Researcher: This site mixes greasy side chains with charged ones and exposed backbone, so a binder has to cover nonpolar surface without stranding polar groups. The target is the ATP-PPase domain of glutamine-hydrolyzing GMP synthase from Campylobacter jejuni subsp. doylei.

Target sequence: WNMGSFAKTQAEKIREEVGNDKVLCAVSGGVDSSVVAALLASAIKEQVIVVFVDNGLLRSGEKEQVEFMFKNTLGIDLISIDASEIFLSRLANVRDPEQKRKIIGNTFIEIFEEEAKKHKDVKYLAQGTLYTDIIESSVVGASKTIKSHHNVGGLPEKINLKLIEPLKEIFKDEVRALGLELGLSKEVVYR

Starting 64-residue minibinder: MTVEELKEKLESVLTDDQKEIVYDFLEKRGYKYDDHTVLIIVVALMQFLGVPSSKINEFLESIQ

Computed backbone of the complex, before any changes:
């Protein structure tokens, strides 16, 4: 057993779940989202749409390093959104932490909605969640036997959006090892 | 789905600070997009704001 074998197994599960549908994956430079994007890219290639939103938390050069790695290692061109200037200008002279959060969230919406409307055919959003949250959700999911007899008449017409959570069965230390196996740099994996 | 119906489903899965941001989007800009696009934006915003996937799944299940 090794991480390469796990990566191949997860890629097969992803292909079975996703089929020919598209997956949207937002990357913020964090380990979990980067590994999710790398695993999806290895599994479904062009069916994954990777959107990198630089909110100003990365140093100069780190954005280019992430873009280079995805293109040259994984064969994926990121949709890179440089929002650092917009965030900096809107956060200038703002001292209240709550007001900062509101500006950050509203700025993200403005930037992301332009991309979202270009990808109306997306059926999945990728999530890179730690196992703790997944364990709680899995227990609820296992209890969803009651939900299996639920009505279909209450469902919104044509709403077909789901989360895909490729990392829900692994621990944090395993996420980093998977990232290295998929070709992510040590700088990305151990940030 | 109406803005009020979405807010009702989101009430239990968002913190007060998160509600302020998400509800402001829904009320002022949500009408510009079809329901699917609105959901993509809302879920991506929830991910950006750090909402746990268990809560996001709870929301998605409530609207299906």
């Amino acid at each position: 057993w090794n991480m390469g074998s796990f990566a191949k197994t997860q890629a097969e599960k992803i292909r079975e779940e996703v089929g020919n549908d598209k997956v949207l994956c937002a990357v913020s430079g964090g380990v979990d989202s980067s590994v999710v994007a790398a695993l999806l890219a290895s599994a479904i290639k062009e069916q994954v749409i990777v959107v990198f939103v630089d909110n100003g938390l990365l140093r100069s050069g780190e954005k280019e390093q992430v873009e280079f790695m995805f293109k040259n290692t994984l064969g994926i061109d990121l949709i890179s959104i440089d929002a650092s200037e917009i965030f900096l200008s809107r956060l200038a002279n703002v001292r209240d932490p709550e007001q900062k959060r509101k500006i950050i969230g509203n700025t993200f919406i403005e930037i992301f909605e332009e991309e979202a409307k270009k990808h109306k055919d997306v059926k999945y959003l990728a999530q890179g969640t730690l196992y703790t949250d997944i364990i709680e959700s899995s227990v609820v999911g296992a209890s969803k036997t009651i939900k299996s007899h639920h009505n279909v008449g209450g469902l919104p017409e044509k709403i077909n959006l789901k989360l895909i959570e490729p990392l829900k069965e692994i621990f944090k230390d395993e996420v980093r090892a998977l990232g290295l196996e998929l070709g992510l740099s040590k700088e990305v994996v151990y940030r | 789905m109406t803005v009020e119906e979405l807010k009702e489903k989101l009430e239990s899965v968002l913190t007060d600070d998160q509600k302020e941001i998400v509800y402001d989007f829904l009320e002022k800009r949500g009408y510009k997009y079809d329901d699917h696009t609105v959901l993509i934006i809302v879920v991506a915003l929830m991910q950006f704001l750090g909402v746990p996937s268990s809560k996001i799944n709870e929301f998605l299940e409530s609207i299906q």

Modeller: The structures and binding outcomes here are all computational estimates, and none has been measured.

Researcher: What happens to binding when the binder carries p.Arg29Tyr, p.His36Tyr and p.Phe48Trp?

Modeller: Predicted binding deteriorates sharply. Originally, binder Arg29 forms a salt bridge with target Glu113, His36 hydrogen-bonds to the target's Val122 backbone, and Phe48 rests against target Ile104 and Phe108. The variant cannot be placed reliably, so contacts cannot identify a culprit. The starting design stays.

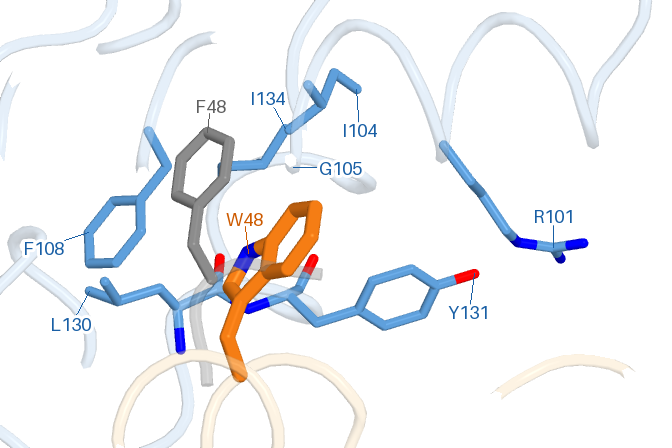
Replacement p.Phe48Trp, old side chain gray and new orange, with target Ile104, Phe108 and Tyr131 in blue. The close-ups each come from a single predicted structure, whose polar contacts are dashed; a bond that most other predictions lack is treated as absent in the text.

Researcher: Is binding preserved with p.Phe48Leu alone?

Modeller: No, it's predicted to be reduced, so phenylalanine stays. Leucine keeps target Phe108 but trades Ile104 for Tyr131 and Ile135, while binder Leu45 loses Phe108. Both side chains are nonpolar, which suggests a problem of shape.

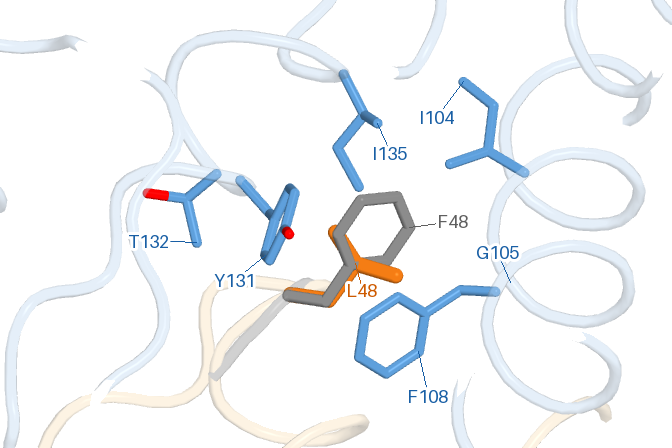
Replacement p.Phe48Leu with target Ile104, Phe108, Tyr131 and Ile135, the old binder overlaid on the new pose.

Researcher: Is the variant with p.His36Leu, p.Ile63Leu and p.Gln64Asn tighter or looser?

Modeller: Neither; modelled affinity roughly matches the start, which stands. Binder positions 36 and 64 lose their hydrogen bonds to the target backbone. Leu36 lies against target Lys120 and Leu161, and Leu63 reaches target Leu155, so packing may compensate.

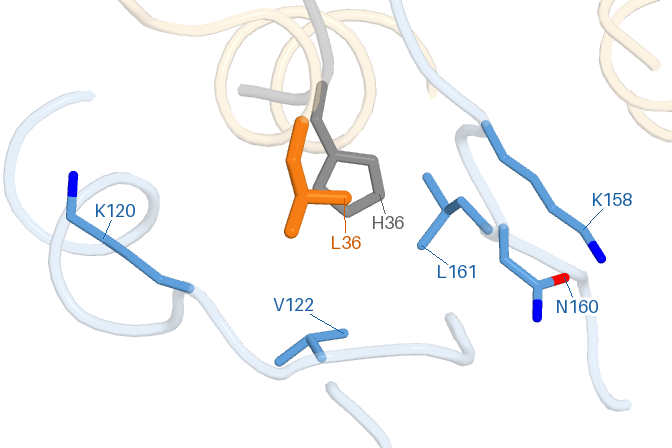
Replacement p.His36Leu with target Lys120, Val122 and Leu161.

Researcher: Do p.Ile40Val, p.Ala44Leu and p.Pro52Asn improve binding, or are they a liability?

Modeller: They improve predicted binding and carry forward. The pose shifts: binder Leu44 keeps target Phe112 and exchanges Phe108 for Leu24, while Val40 keeps target Leu161 and moves from Phe112 to Ala116. Asn52 only grazes target Ser137. Leucine plausibly fills nonpolar space that alanine cannot, though its contribution isn't isolated.

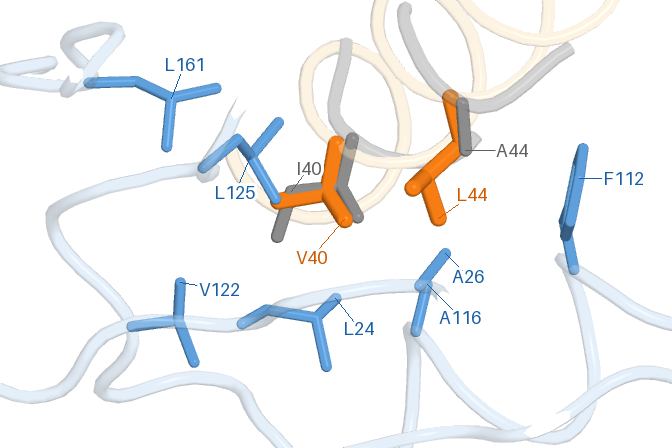
Replacements p.Ile40Val and p.Ala44Leu with target Leu24, Phe112, Ala116 and Leu161.

Researcher: What happens with p.Asp17Gly?

Modeller: Binding is expected to stay level, and aspartate stays. Glycine gives up most of the contact with target Arg101, which seems dispensable or offset by changes elsewhere.

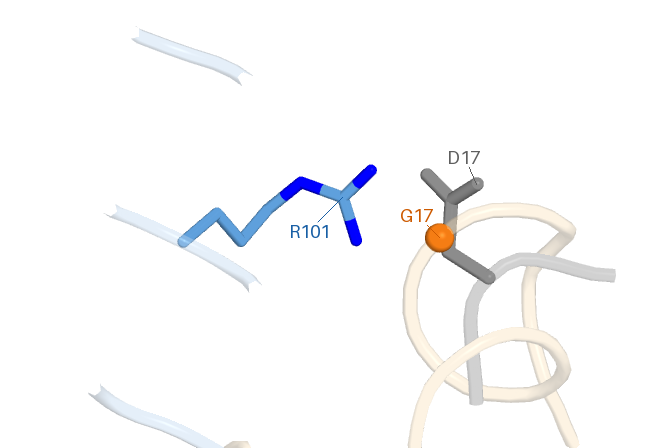
Replacement p.Asp17Gly with target Arg101.

Researcher: Is binding preserved in the p.Leu60Val variant?

Modeller: Yes, essentially preserved in the prediction, though valine isn't adopted. Contact moves from target Lys162 to Leu163, so a smaller nonpolar side chain apparently still fits along this strand.

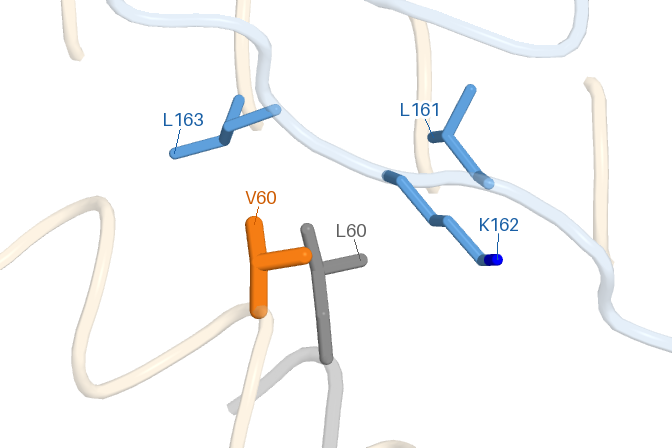
Replacement p.Leu60Val with target Leu161, Lys162 and Leu163.

Researcher: Relative to the best design so far, is p.Lys9Leu tighter or looser?

Modeller: Slightly tighter, as modelled, and it is kept. Neither residue at this position in the binder's first helix touches the target consistently, so contacts don't explain the gain.

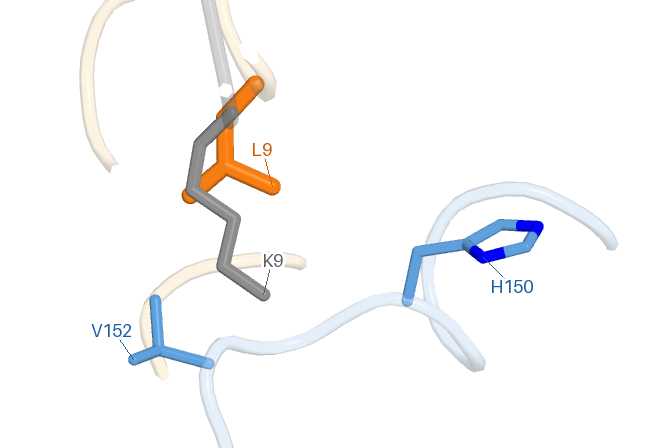
Replacement p.Lys9Leu with target His150 and Val152.

Researcher: Do p.Leu9Ser, p.His36Phe and p.Ser62His help, or are they a liability?

Modeller: They're a large predicted liability and are dropped. Binder Phe36 still lies against target Lys120 and Val122 but cannot hydrogen-bond to their backbone. Ser9 brushes target Ser148, and His62 gains hydrogen bonds to target Ile146 and Ser148. The earlier Leu36 variant also lacks histidine's bonding yet holds level, so that loss alone is an incomplete explanation.

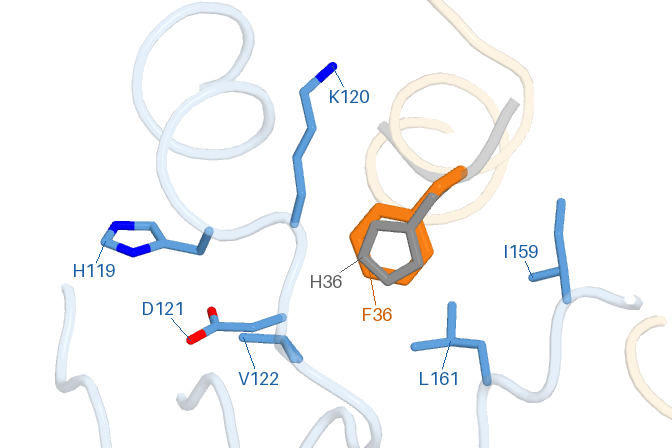
Replacement p.His36Phe with target Lys120, Val122 and Leu161.

Researcher: What happens when the binder carries p.Val40Ile, p.Leu45Gly and p.Gln64Asn?

Modeller: Computed binding improves slightly, and all are kept. Binder Ile40 retains target Ala116 and Leu161, and Asn64 retains the hydrogen bond to the target's Leu161 backbone. Gly45 surrenders most of leucine's contact with target Ile109 and Phe112. New packing elsewhere, including binder His36 against target Leu161, may outweigh that.

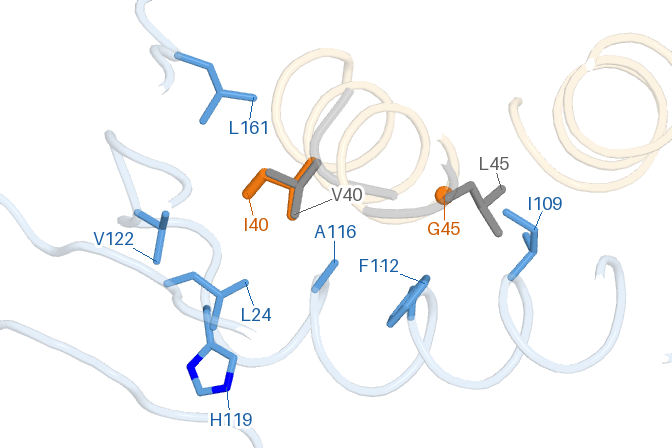
Replacements p.Val40Ile and p.Leu45Gly with target Ile109, Phe112, Ala116 and Leu161.

Researcher: Is binding preserved with p.Arg29Lys, p.Glu58Gln and p.Ile63Val?

Modeller: Yes, it's predicted to be essentially preserved, and the design stays as it is. Binder Lys29 maintains the salt bridge to target Glu113, Val63 still meets target Ile159, and position 58 has no lasting contact either way. These positions appear to keep their roles.

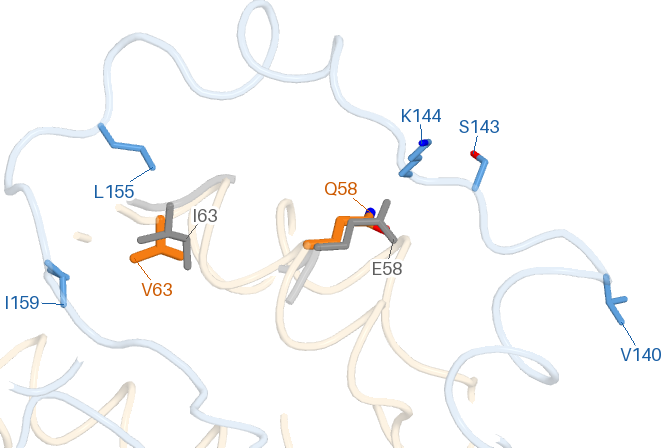
Replacements p.Ile63Val and p.Glu58Gln with target Lys144, Leu155 and Ile159.

Researcher: Is the variant with p.Leu9Lys, p.Phe48Val and p.Asn57Gln tighter or looser?

Modeller: Tighter by prediction, and it becomes the best design so far. Binder Val48 lets go of target Ile104 but holds Phe108 and Phe112. Gln57, like asparagine, lies against target Leu163 and hydrogen-bonds to Glu165, while Lys9 has no stable contact. No single replacement earns the credit, and leucine's earlier setback at 48 argues against smaller simply being better.

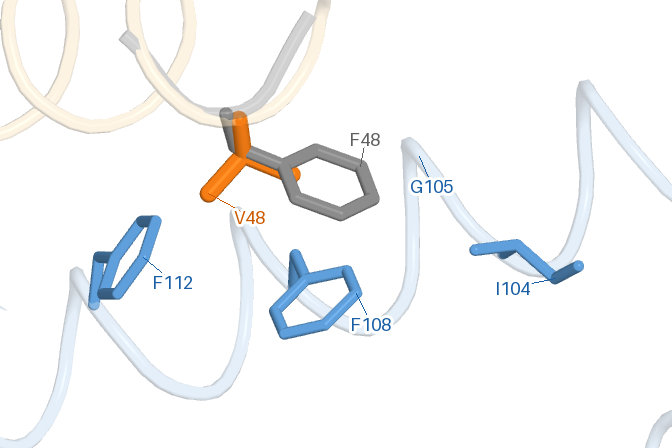
Replacement p.Phe48Val with target Ile104, Phe108 and Phe112.

Researcher: Do p.Asp17Ser, p.Glu61Asp and p.Ile63Val improve binding or hinder it?

Modeller: Neither; they're neutral in the model and aren't kept. Binder Ser17 loses a salt bridge to target Arg101 but also removes a negative charge near target Glu98, effects that may cancel. Positions 61 and 63 at most skim the target.

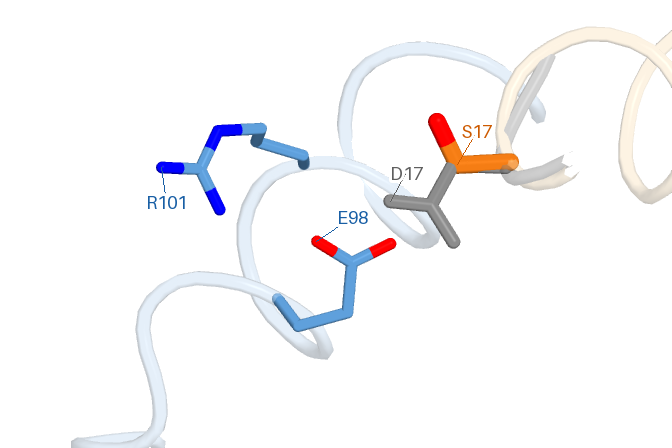
Replacement p.Asp17Ser with target Glu98 and Arg101.

Researcher: What happens with p.Arg29His?

Modeller: Binding is predicted to deteriorate, so arginine stays. Histidine still touches target Glu113, but the salt bridge disappears. Being shorter and mostly uncharged, it probably pairs poorly with glutamate, whereas lysine can keep that bridge.

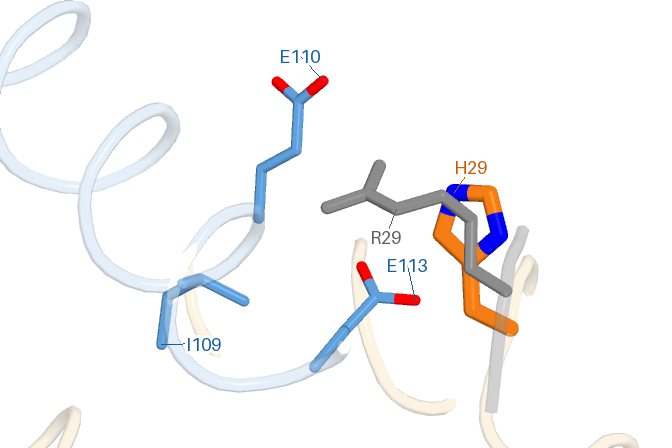
Replacement p.Arg29His with target Ile109, Glu110 and Glu113.

Researcher: Is binding preserved in the p.Glu61Asn variant?

Modeller: Yes, modelled binding is about the same, and glutamate stays. A glancing contact with target His149 disappears. Binder Gln57 also loses target Leu163 and Glu165, perhaps balanced by new packing elsewhere.

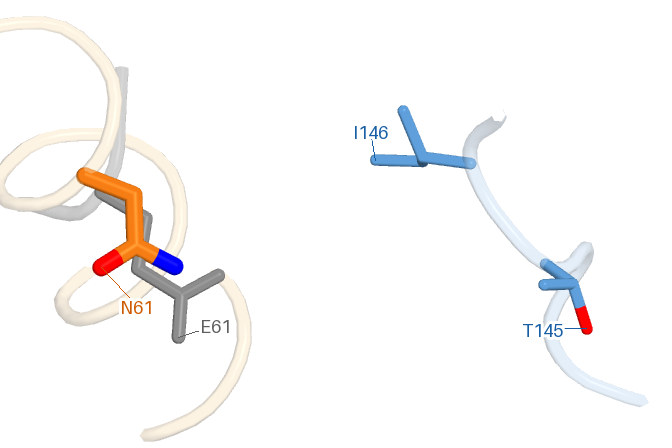
Replacement p.Glu61Asn with target Thr145 and Ile146.

Researcher: With p.Arg29Lys, p.His36Lys and p.Glu61Asp, is binding tighter or looser?

Modeller: Looser, as computed, so none is kept. Binder Lys29 still pairs with target Glu113, and Asp61 meets target Val152. Lys36 keeps the backbone hydrogen bonds and adds target Asn160, but loses Leu161. Placing a positive charge beside target Lys120 may cost something, although binder Leu44 and Ser53 lose contacts too.

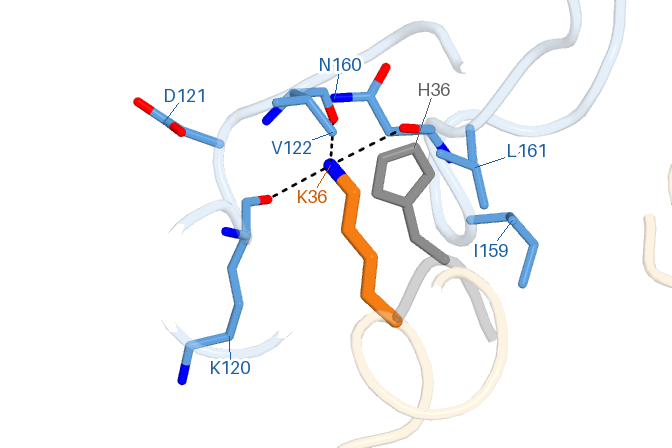
Replacement p.His36Lys with target Lys120, Val122, Asn160 and Leu161.

Researcher: Are p.Arg29Lys, p.Val48Gly and p.Asn52Pro an improvement or a liability?

Modeller: A large liability in the prediction, and they are discarded. Binder Lys29 keeps its salt bridge, and Pro52 loses only a faint contact with target Ser137. Gly48 hardly reaches target Phe108 and Phe112. Uncovering those rings is a plausible cause, as is glycine loosening the helix, but neither is isolated.

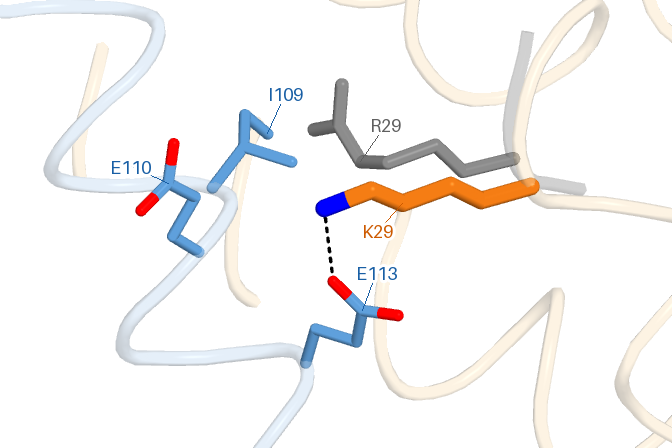
Replacement p.Arg29Lys with target Ile109, Glu110 and Glu113.

Researcher: What happens when the binder carries p.Leu44Met, p.Gln47Asp and p.Leu60Asp?

Modeller: Predicted binding deteriorates sharply, with no dependable placement, and the variant is dropped. Beforehand, binder Leu44 meets target Leu24 and Phe112, Gln47 hydrogen-bonds to target Gln127 and the Ala126 backbone, and Leu60 lies along target Leu161 to Leu163. Burying aspartates there could be costly, though there are no reliable new contacts to check.

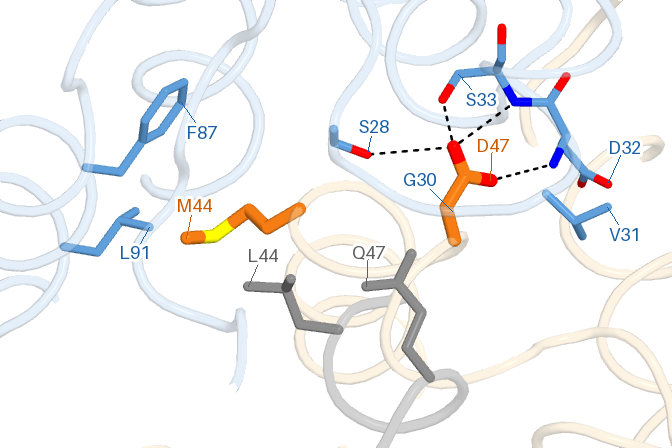
Replacements p.Gln47Asp and p.Leu44Met with target Ser28, Val31, Asp32 and Phe87, the old binder overlaid on the new pose.

Researcher: Which design is best overall?

Modeller: The one carrying p.Ala44Leu, p.Leu45Gly, p.Phe48Val, p.Pro52Asn, p.Asn57Gln and p.Gln64Asn, with Lys9 and Ile40 restored. It is predicted to bind far better than the start, and its interface is modelled with confidence.

Final sequence: MTVEELKEKLESVLTDDQKEIVYDFLEKRGYKYDDHTVLIIVVLGMQVLGVNSSKIQEFLESIN

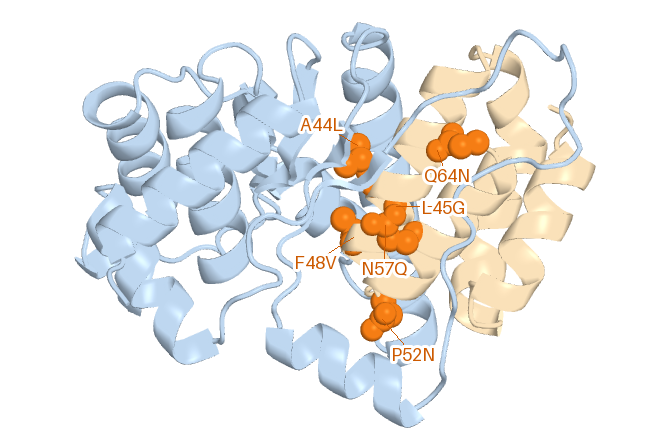
The whole final complex, target pale blue and binder pale orange, with side chains that differ from the start as orange spheres.

Researcher: What does this target want from a binder?

Modeller: The predictions favor a nonpolar face on the binder's third helix: Ile40, Leu44 and Val48 covering target Leu24, Phe108, Phe112, Ala116 and Leu161. Leucine or valine at binder position 60 extends that cover along the target strand.

Around this core, they favor a positive side chain at binder position 29 for target Glu113, and histidine at 36, which combines packing with backbone hydrogen bonding. Binder Gln47, Ser53, Gln57 and Asn64 supply uncharged hydrogen-bonding partners for target Gln127, Thr129, Glu165 and exposed backbone, though their separate contributions are untested. Binder positions 17, 58, 61 and 63 look tolerant.

The predictions disfavor histidine at 29 and, in the starting context, leucine at 48. On weaker evidence from combined replacements, they also advise against tryptophan or glycine at 48, tyrosine, phenylalanine or lysine at 36, and aspartate at 47 or 60.